The target is a glycosyltransferase family 2 protein from Rhodocyclales, possibly a single domain of it. Its site comprises a helix, neighbouring strands and the loops around them. The binder is a nanobody, numbered sequentially along its chain rather than by an antibody scheme.

Target sequence: MHNAGMITVVIPARNEAASLRELLPRLATLMREAEIIVVDDGSADDTAAVCAESQVKHLRHHYSMGNGAAIKTGARAARGEVIVFLDARRPASTGRHPGHAWQV

Starting nanobody: QVQLVESGGGLVQAGGSLRLSCAASGSTSGIFAAGWYRQAPGKERELVAAIIISGGSAYYADSVKGRFTISRDNAKNTVYLQMNSLKPEDTAVYYCAALDLDDIELYWGQGTQVTVSS

Here is the predicted structure of the unmutated complex.
């Protein structure tokens, strides 16, 4: 089910509670009307609690199935006509994930 | 660290147009999204428009759809808000904001005044 003009941001995550606690409120500030879906790929930390605190859609894999599976899970659940994937991890090197902004 | 500098505000008659600019400097490679908020006297600050930098997907508040367009020039690290068919109710201070994923911080500009006379 898709809503015309709506954006869904899909965030695959595994053990990213600390990053999500910072990211989700800030993301909501800029993307207030967007659908935000966190796909929790078998986290053992407080990821689920952080998602509940931020009142975002939380889809959980009971064990880690990998980033590709988490992306597919989020895409299937997305209601937005436009789906954007966001990597919540902080960059570690020059091989940065697509979706970071000014150098695309 | 990211610095945002807004420009392009001013006084304009109803029906007119303005283009706001938000130039980002510093460590800008991690910016995921940017947008514009506005705050009118006696009202709450509201999100006007936002853009996802990598793909250019944009969101607009209902009150500005069809009249305002957000865009970006990634080579200049600049986000624009083209405001057409301006109304007195668009009068506000307009603030640029950007979400940087390298430090997971939301950065704000100083604000620029837009005044639309009837």

All structures and outcomes here are computed predictions, and none has been checked by experiment. Each trial makes one edit to the parent, the best design so far, and is compared with it.

Problem 1. Would the L101Y variant be a stronger or a weaker candidate for binding the target?

Solution. Weaker, the prediction suggests. In CDR3, Leu101 rests against the target's Leu86 and His100. Tyrosine keeps Leu86, trades His100 for Asp87, Pro91 and Pro98, and hydrogen-bonds to the backbone of Asp87 and Arg89. These richer contacts do not explain the decline. The starting design remains the parent.

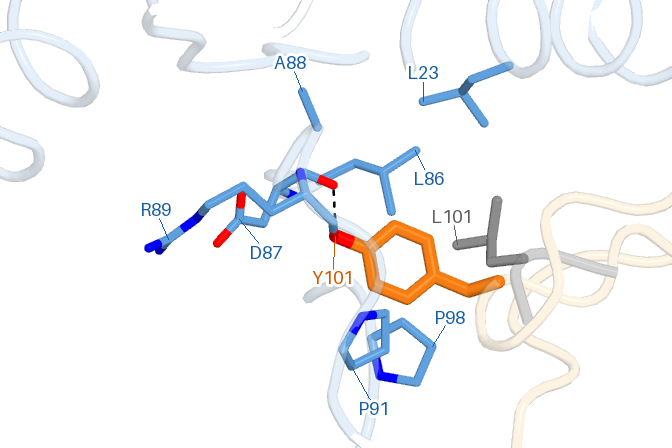
L101Y near the target's Leu86, Asp87, Arg89, Pro91 and Pro98, with the old side chain gray, the new one orange and target residues blue. Only one of the repeated predictions is pictured each time, with dashes for its possible hydrogen bonds; the text counts only contacts that most of the models share.

Problem 2. Does L106F improve or worsen binding to the target?

Solution. It is predicted to worsen it greatly. Leu106, in CDR3, lies against Arg26, Thr29 and Leu30 on the target's helix. With phenylalanine, the complex cannot be modelled reliably. A broad, rigid ring probably fits poorly where the branched leucine sits.

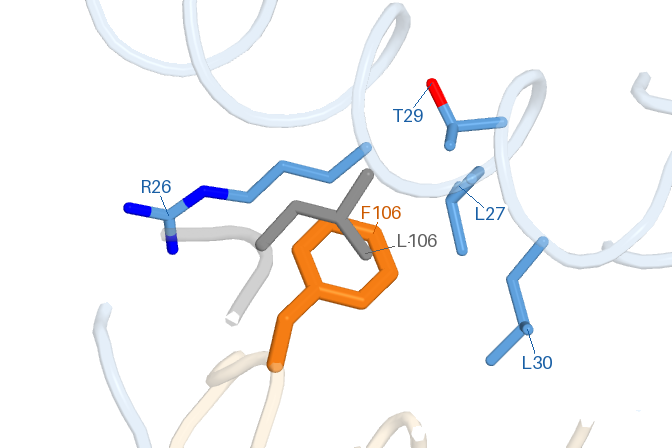
L106F beside the target's Arg26, Leu27, Thr29 and Leu30.

Problem 3. Briefly: A58L and binding?

Solution. The edit is expected to impair it. Ala58, in CDR2, only grazes the target's Ile7. Leucine presses against Ile7, Met31 and Ala34, and the nanobody shifts. Its Phe32 gains the target's Met31 and its Leu47 gains Arg32, but its Ile52 leaves Val84. The new packing may come at the expense of a better overall seating.

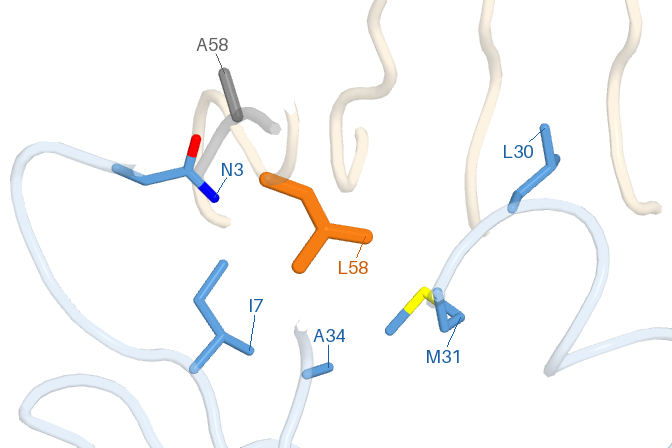
A58L near the target's Ile7, Met31 and Ala34, with the old binder laid onto the new pose.

Problem 4. Is Y59V an upgrade?

Solution. Yes, a predicted upgrade. Tyr59, in CDR2, leans on the target's Glu33. Valine keeps that contact and adds Ile7 and Met31, while the binder's Ser57 also reaches Ile7. A compact nonpolar side chain plausibly lets this part of CDR2 settle closer to those hydrophobic residues. Y59V is carried forward in the new parent.

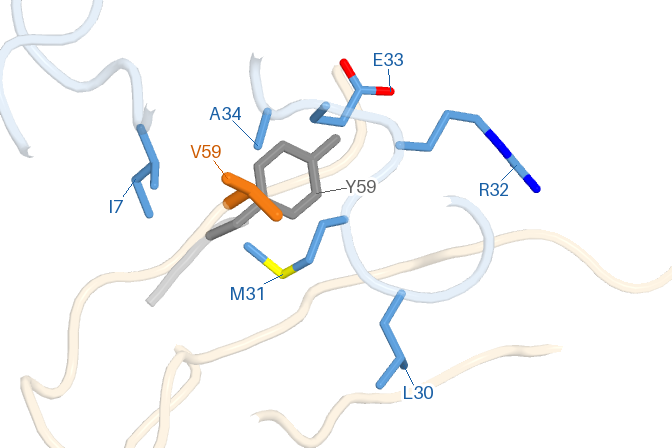
Y59V with the target's Ile7, Met31 and Glu33.

Problem 5. Is the A98V variant worse at binding than the parent?

Solution. No, they are predicted to be comparable. At this CDR3 position, alanine and valine both just brush the target's Leu30, so the extra carbons add no real packing. The binder's neighbouring Leu99 loses contact with the target's Arg26, at no evident cost. The edit is not kept.

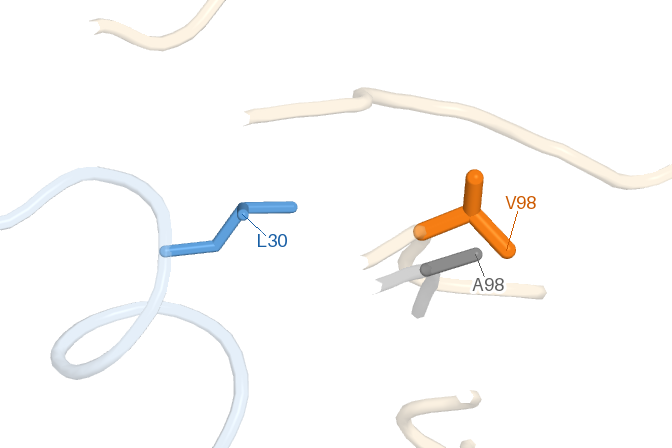
A98V next to the target's Leu30.

Problem 6. Before A33I goes on the order sheet, does it hurt binding?

Solution. Yes, predicted binding suffers. Ala33, in CDR1, makes only glancing contact with the target's Leu30 and Met31. Isoleucine packs against both, and the binder's Ile52 gains the target's Ile7. The chemistry looks suitable, and the contacts do not account for the result, though isoleucine may be too long for the space. Alanine stays.

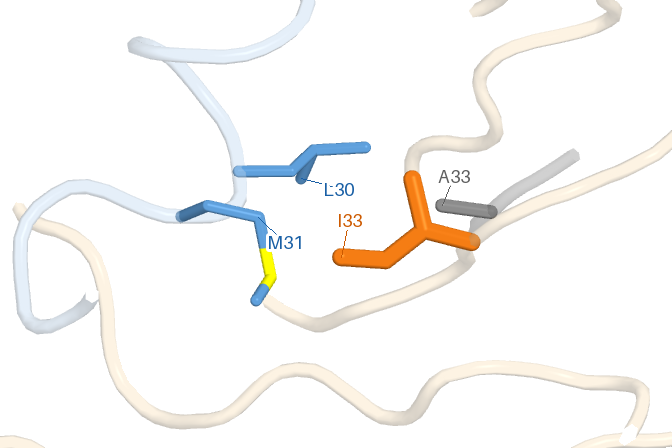
A33I facing the target's Leu30 and Met31.

Problem 7. Would G35N make a stronger or a weaker candidate?

Solution. Much weaker, by prediction. Gly35, in CDR1, lies just within reach of the target's Leu30, and the asparagine variant has no dependable placement on the target. Glycine probably leaves room for Leu30, whereas asparagine puts a polar amide, with hydrogen bonds to satisfy, beside a nonpolar side chain.

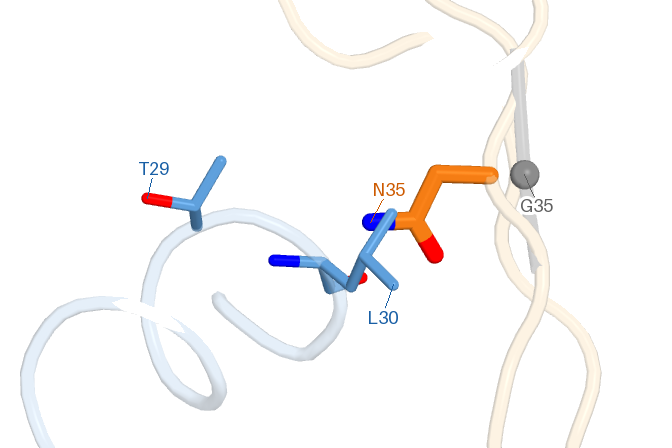
G35N near the target's Thr29 and Leu30, with the variant laid onto the earlier design's pose.

Problem 8. Can you tell whether L99E improves or worsens binding?

Solution. It worsens predicted binding sharply. Leu99, in CDR3, nestles against the target's Arg26 and Leu27. Glutamate could in principle pair with the arginine, yet no convincing complex emerges. The likely trouble is trading hydrophobic packing for a charge that would be partly buried beside Leu27.

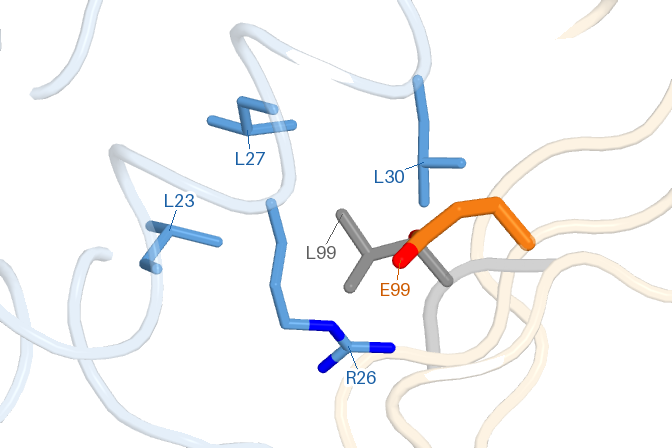
L99E among the target's Leu23, Arg26, Leu27 and Leu30.

Problem 9. Briefly: D103A and binding?

Solution. No appreciable effect is predicted. Asp103, in CDR3, only skims the target's Arg90. Alanine makes no lasting contact, and the binder's Ile104 also lets go of Arg90. Despite their opposite charges, the aspartate and arginine appear to gain little from each other. The parent is unchanged.

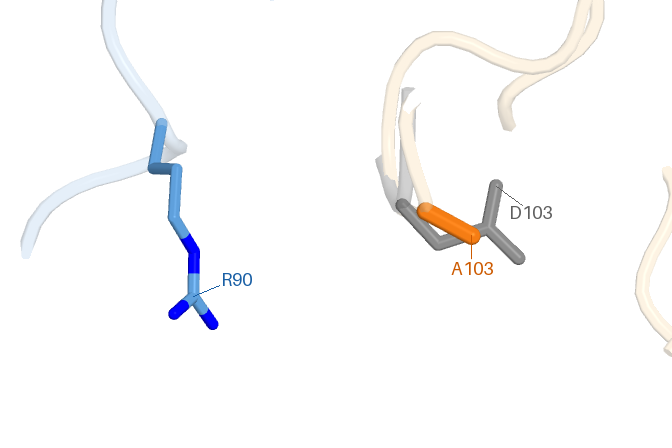
D103A near the target's Arg90.

Problem 10. Is F32I an upgrade?

Solution. No, it is modelled as a large downgrade. Phe32, in CDR1, spans Leu27 on the target's helix and Val84 and Leu86 on a strand. Isoleucine retains only Leu86, and the binder's Leu101 loses its own contact with that residue. Being hydrophobic is apparently not enough here: the ring's reach seems necessary to bridge helix and strand.

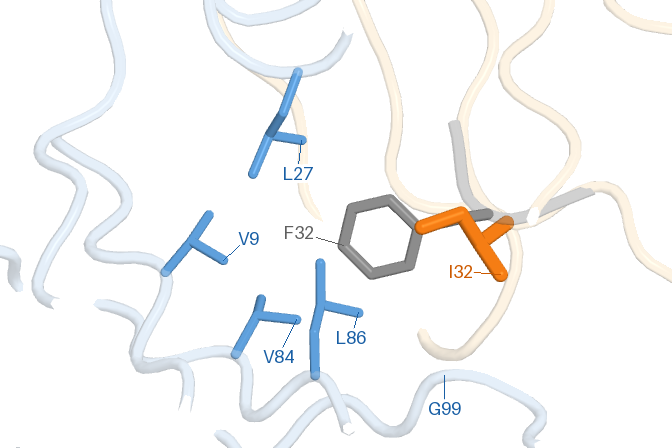
F32I with the target's Leu27, Val84 and Leu86.

Problem 11. Does the G30A variant bind worse than the parent?

Solution. No, their predicted binding is similar. At this CDR1 position, neither glycine nor alanine stays in contact with the target. The added methyl seems to be tolerated but has nothing to pack against, and the edit is not adopted.

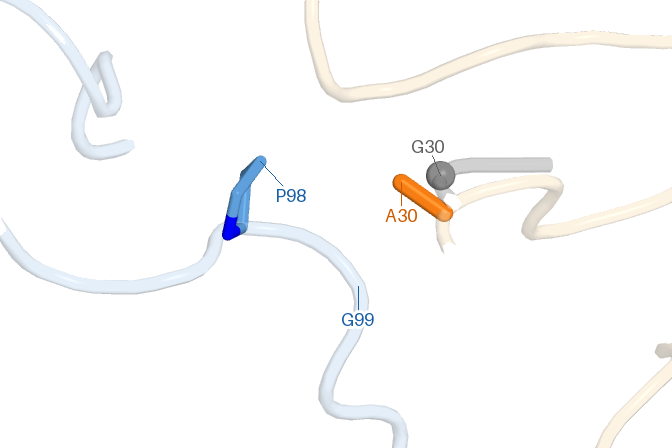
G30A with the target's Pro98 and Gly99.

Problem 12. Before S29D is ordered, does it hurt binding?

Solution. No, it is computed to be essentially neutral. Ser29, in CDR1, has no regular partner on the target, and aspartate finds none either, so the charge probably remains in solvent. The contact between the binder's Ile104 and the target's Arg90 again disappears without apparent harm. Serine is retained.

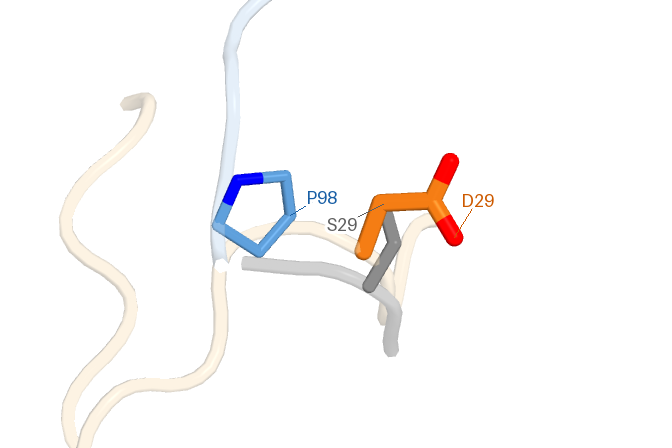
S29D with the target's Pro98.

Problem 13. Would the L99P variant be a stronger or a weaker candidate?

Solution. Far weaker, the prediction indicates. Proline replaces the leucine lying against the target's Arg26 and Leu27, and the binder's position becomes uncertain. Proline is nonpolar, but it is short, lacks a backbone NH and restricts the chain. It may both remove packing and distort CDR3.

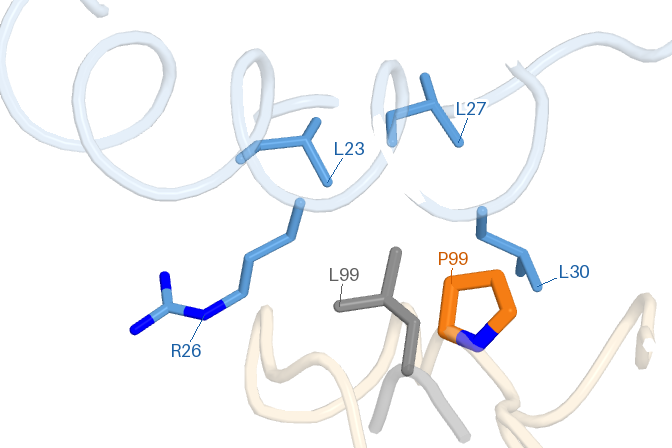
L99P among the target's Leu23, Arg26, Leu27 and Leu30.

Problem 14. Does L106Y improve or worsen binding?

Solution. It is expected to worsen it severely. Leucine's fit against the target's Arg26, Thr29 and Leu30 gives way to a complex that cannot be placed with confidence. Phenylalanine does the same, which suggests that the aromatic ring is the obstacle, with or without a hydroxyl.

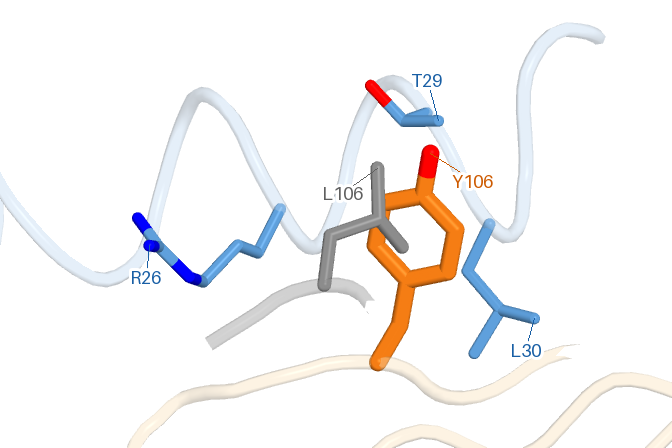
L106Y beside the target's Arg26, Thr29 and Leu30.

Problem 15. Briefly: L99F and binding?

Solution. It impairs predicted binding. Phenylalanine keeps leucine's contacts with the target's Arg26 and Leu27 and adds Leu23, while the binder's Ala50 meets Leu30. The decline is milder than with glutamate or proline, consistent with a need for a sizeable hydrophobic side chain. The contacts do not show why leucine does better, but its shape may fit more comfortably.

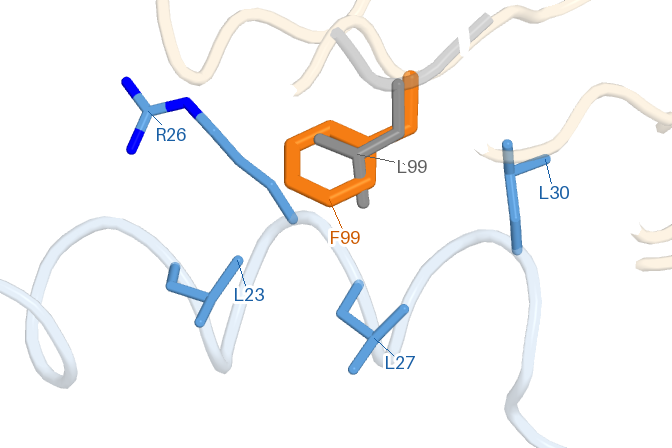
L99F among the target's Leu23, Arg26, Leu27 and Leu30.

Problem 16. Is A58T an upgrade?

Solution. No, a predicted downgrade. In the current parent, Ala58 lightly touches the target's Gly5 and Ile7, and threonine does no more. The contacts offer no explanation, but since leucine also fares worse, this CDR2 position may prefer a very small side chain.

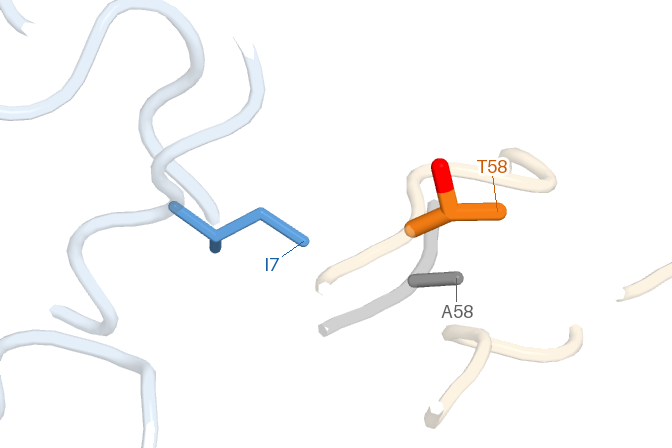
A58T next to the target's Ile7.

Problem 17. Is the I104P variant worse at binding than the parent?

Solution. Yes, far worse in the prediction. Ile104, in CDR3, packs against the target's Ser19, Glu22, Leu23 and Arg90, and its backbone hydrogen-bonds to Arg26. Proline keeps only the hydrogen bond. The binder's Glu105 also loses its salt bridge to Arg26, and its Trp108 leaves the target's Thr29.

New backbone hydrogen bonds from the binder's Asp100 and Asp103 to Arg26, and contact between its Leu47 and the target's Glu33, do not compensate. Proline probably reshapes the loop as well as removing its grip on the helix.

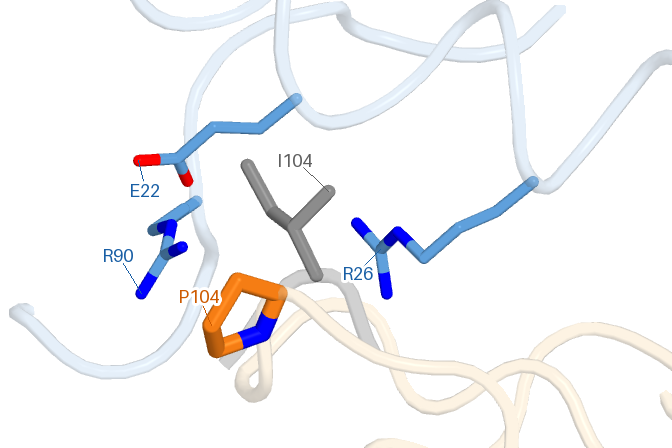
I104P near the target's Glu22, Arg26 and Arg90, with the old binder laid onto the new pose.

Problem 18. Before G30S goes on the order sheet, does it hurt binding?

Solution. No, the predicted effect is about neutral. The binder's Gly30 has no persistent contact with the target, and serine merely grazes the target's His97. As with alanine, a small side chain seems to make little difference at this edge of the interface. Glycine stays.

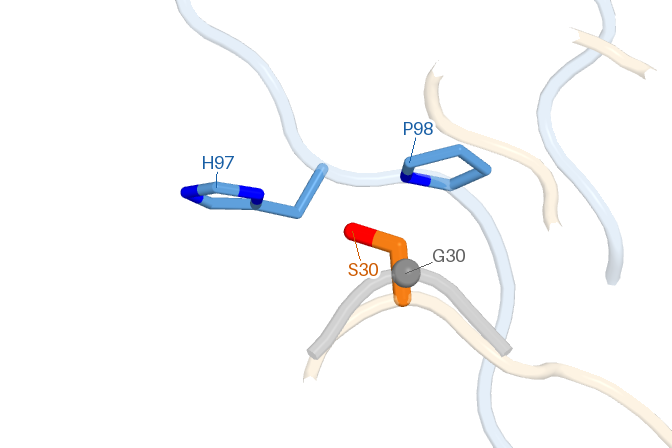
G30S with the target's His97 and Pro98.

Problem 19. Would A33V make a stronger or a weaker candidate?

Solution. Stronger, the prediction suggests. Valine turns alanine's faint contact with the target's Leu30 and Met31 into firm packing. The binder's Ile52 gains the target's Ile7, and its Ala97 gains Leu30. Isoleucine makes the same gains, apart from the Ala97 contact, yet fares worse than alanine. Valine, one carbon smaller, plausibly fills the gap without crowding it. A33V is carried forward.

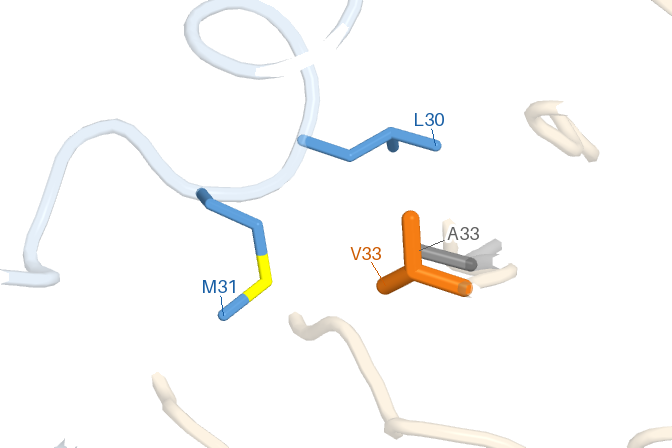
A33V facing the target's Leu30 and Met31.

The best design overall combines Y59V and A33V. Its predicted binding is far better than that of the starting nanobody, and its interface is modelled with confidence.

Final nanobody: QVQLVESGGGLVQAGGSLRLSCAASGSTSGIFVAGWYRQAPGKERELVAAIIISGGSAVYADSVKGRFTISRDNAKNTVYLQMNSLKPEDTAVYYCAALDLDDIELYWGQGTQVTVSS

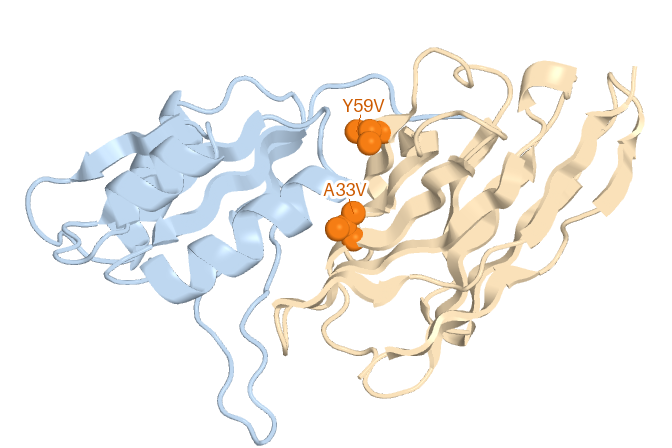
The whole final complex, with the target pale blue, the binder pale orange and the side chains that differ from the start as orange spheres.

For this target, the predictions favor closely fitted hydrophobic side chains over the helix and the neighbouring strands. The binder's aromatic Phe32 bridges the target's Leu27, Val84 and Leu86. In CDR3, branched aliphatic residues hold the helix: Leu99 at the target's Arg26 and Leu27, Ile104 at Ser19, Glu22 and Leu23, and Leu106 at Arg26, Thr29 and Leu30. The binder's Leu101 covers the target's Leu86, and its Glu105 forms a salt bridge with Arg26, though that glutamate is never edited. Its framework residues Tyr37 and Trp108 meet the target's Thr29.

Around the target's Leu30, Met31 and Ile7, the predictions favor compact binder residues: valine at 33, glycine at 35, alanine at 58 and valine at 59. Val59 is not itself among the final design's steady contacts, so its benefit may lie partly in letting the binder's Ser57 approach Ile7. Binder positions 29, 30, 98 and 103 tolerate the edits tried but gain nothing from them.

In the binder, the predictions argue against aromatic rings at 99, 101 and 106, proline at 99 and 104, a negative charge at 99, an amide at 35, and isoleucine at 32 or 33. Several variants add contacts and still fare worse, so they favor choosing each side chain for its fit to the space available.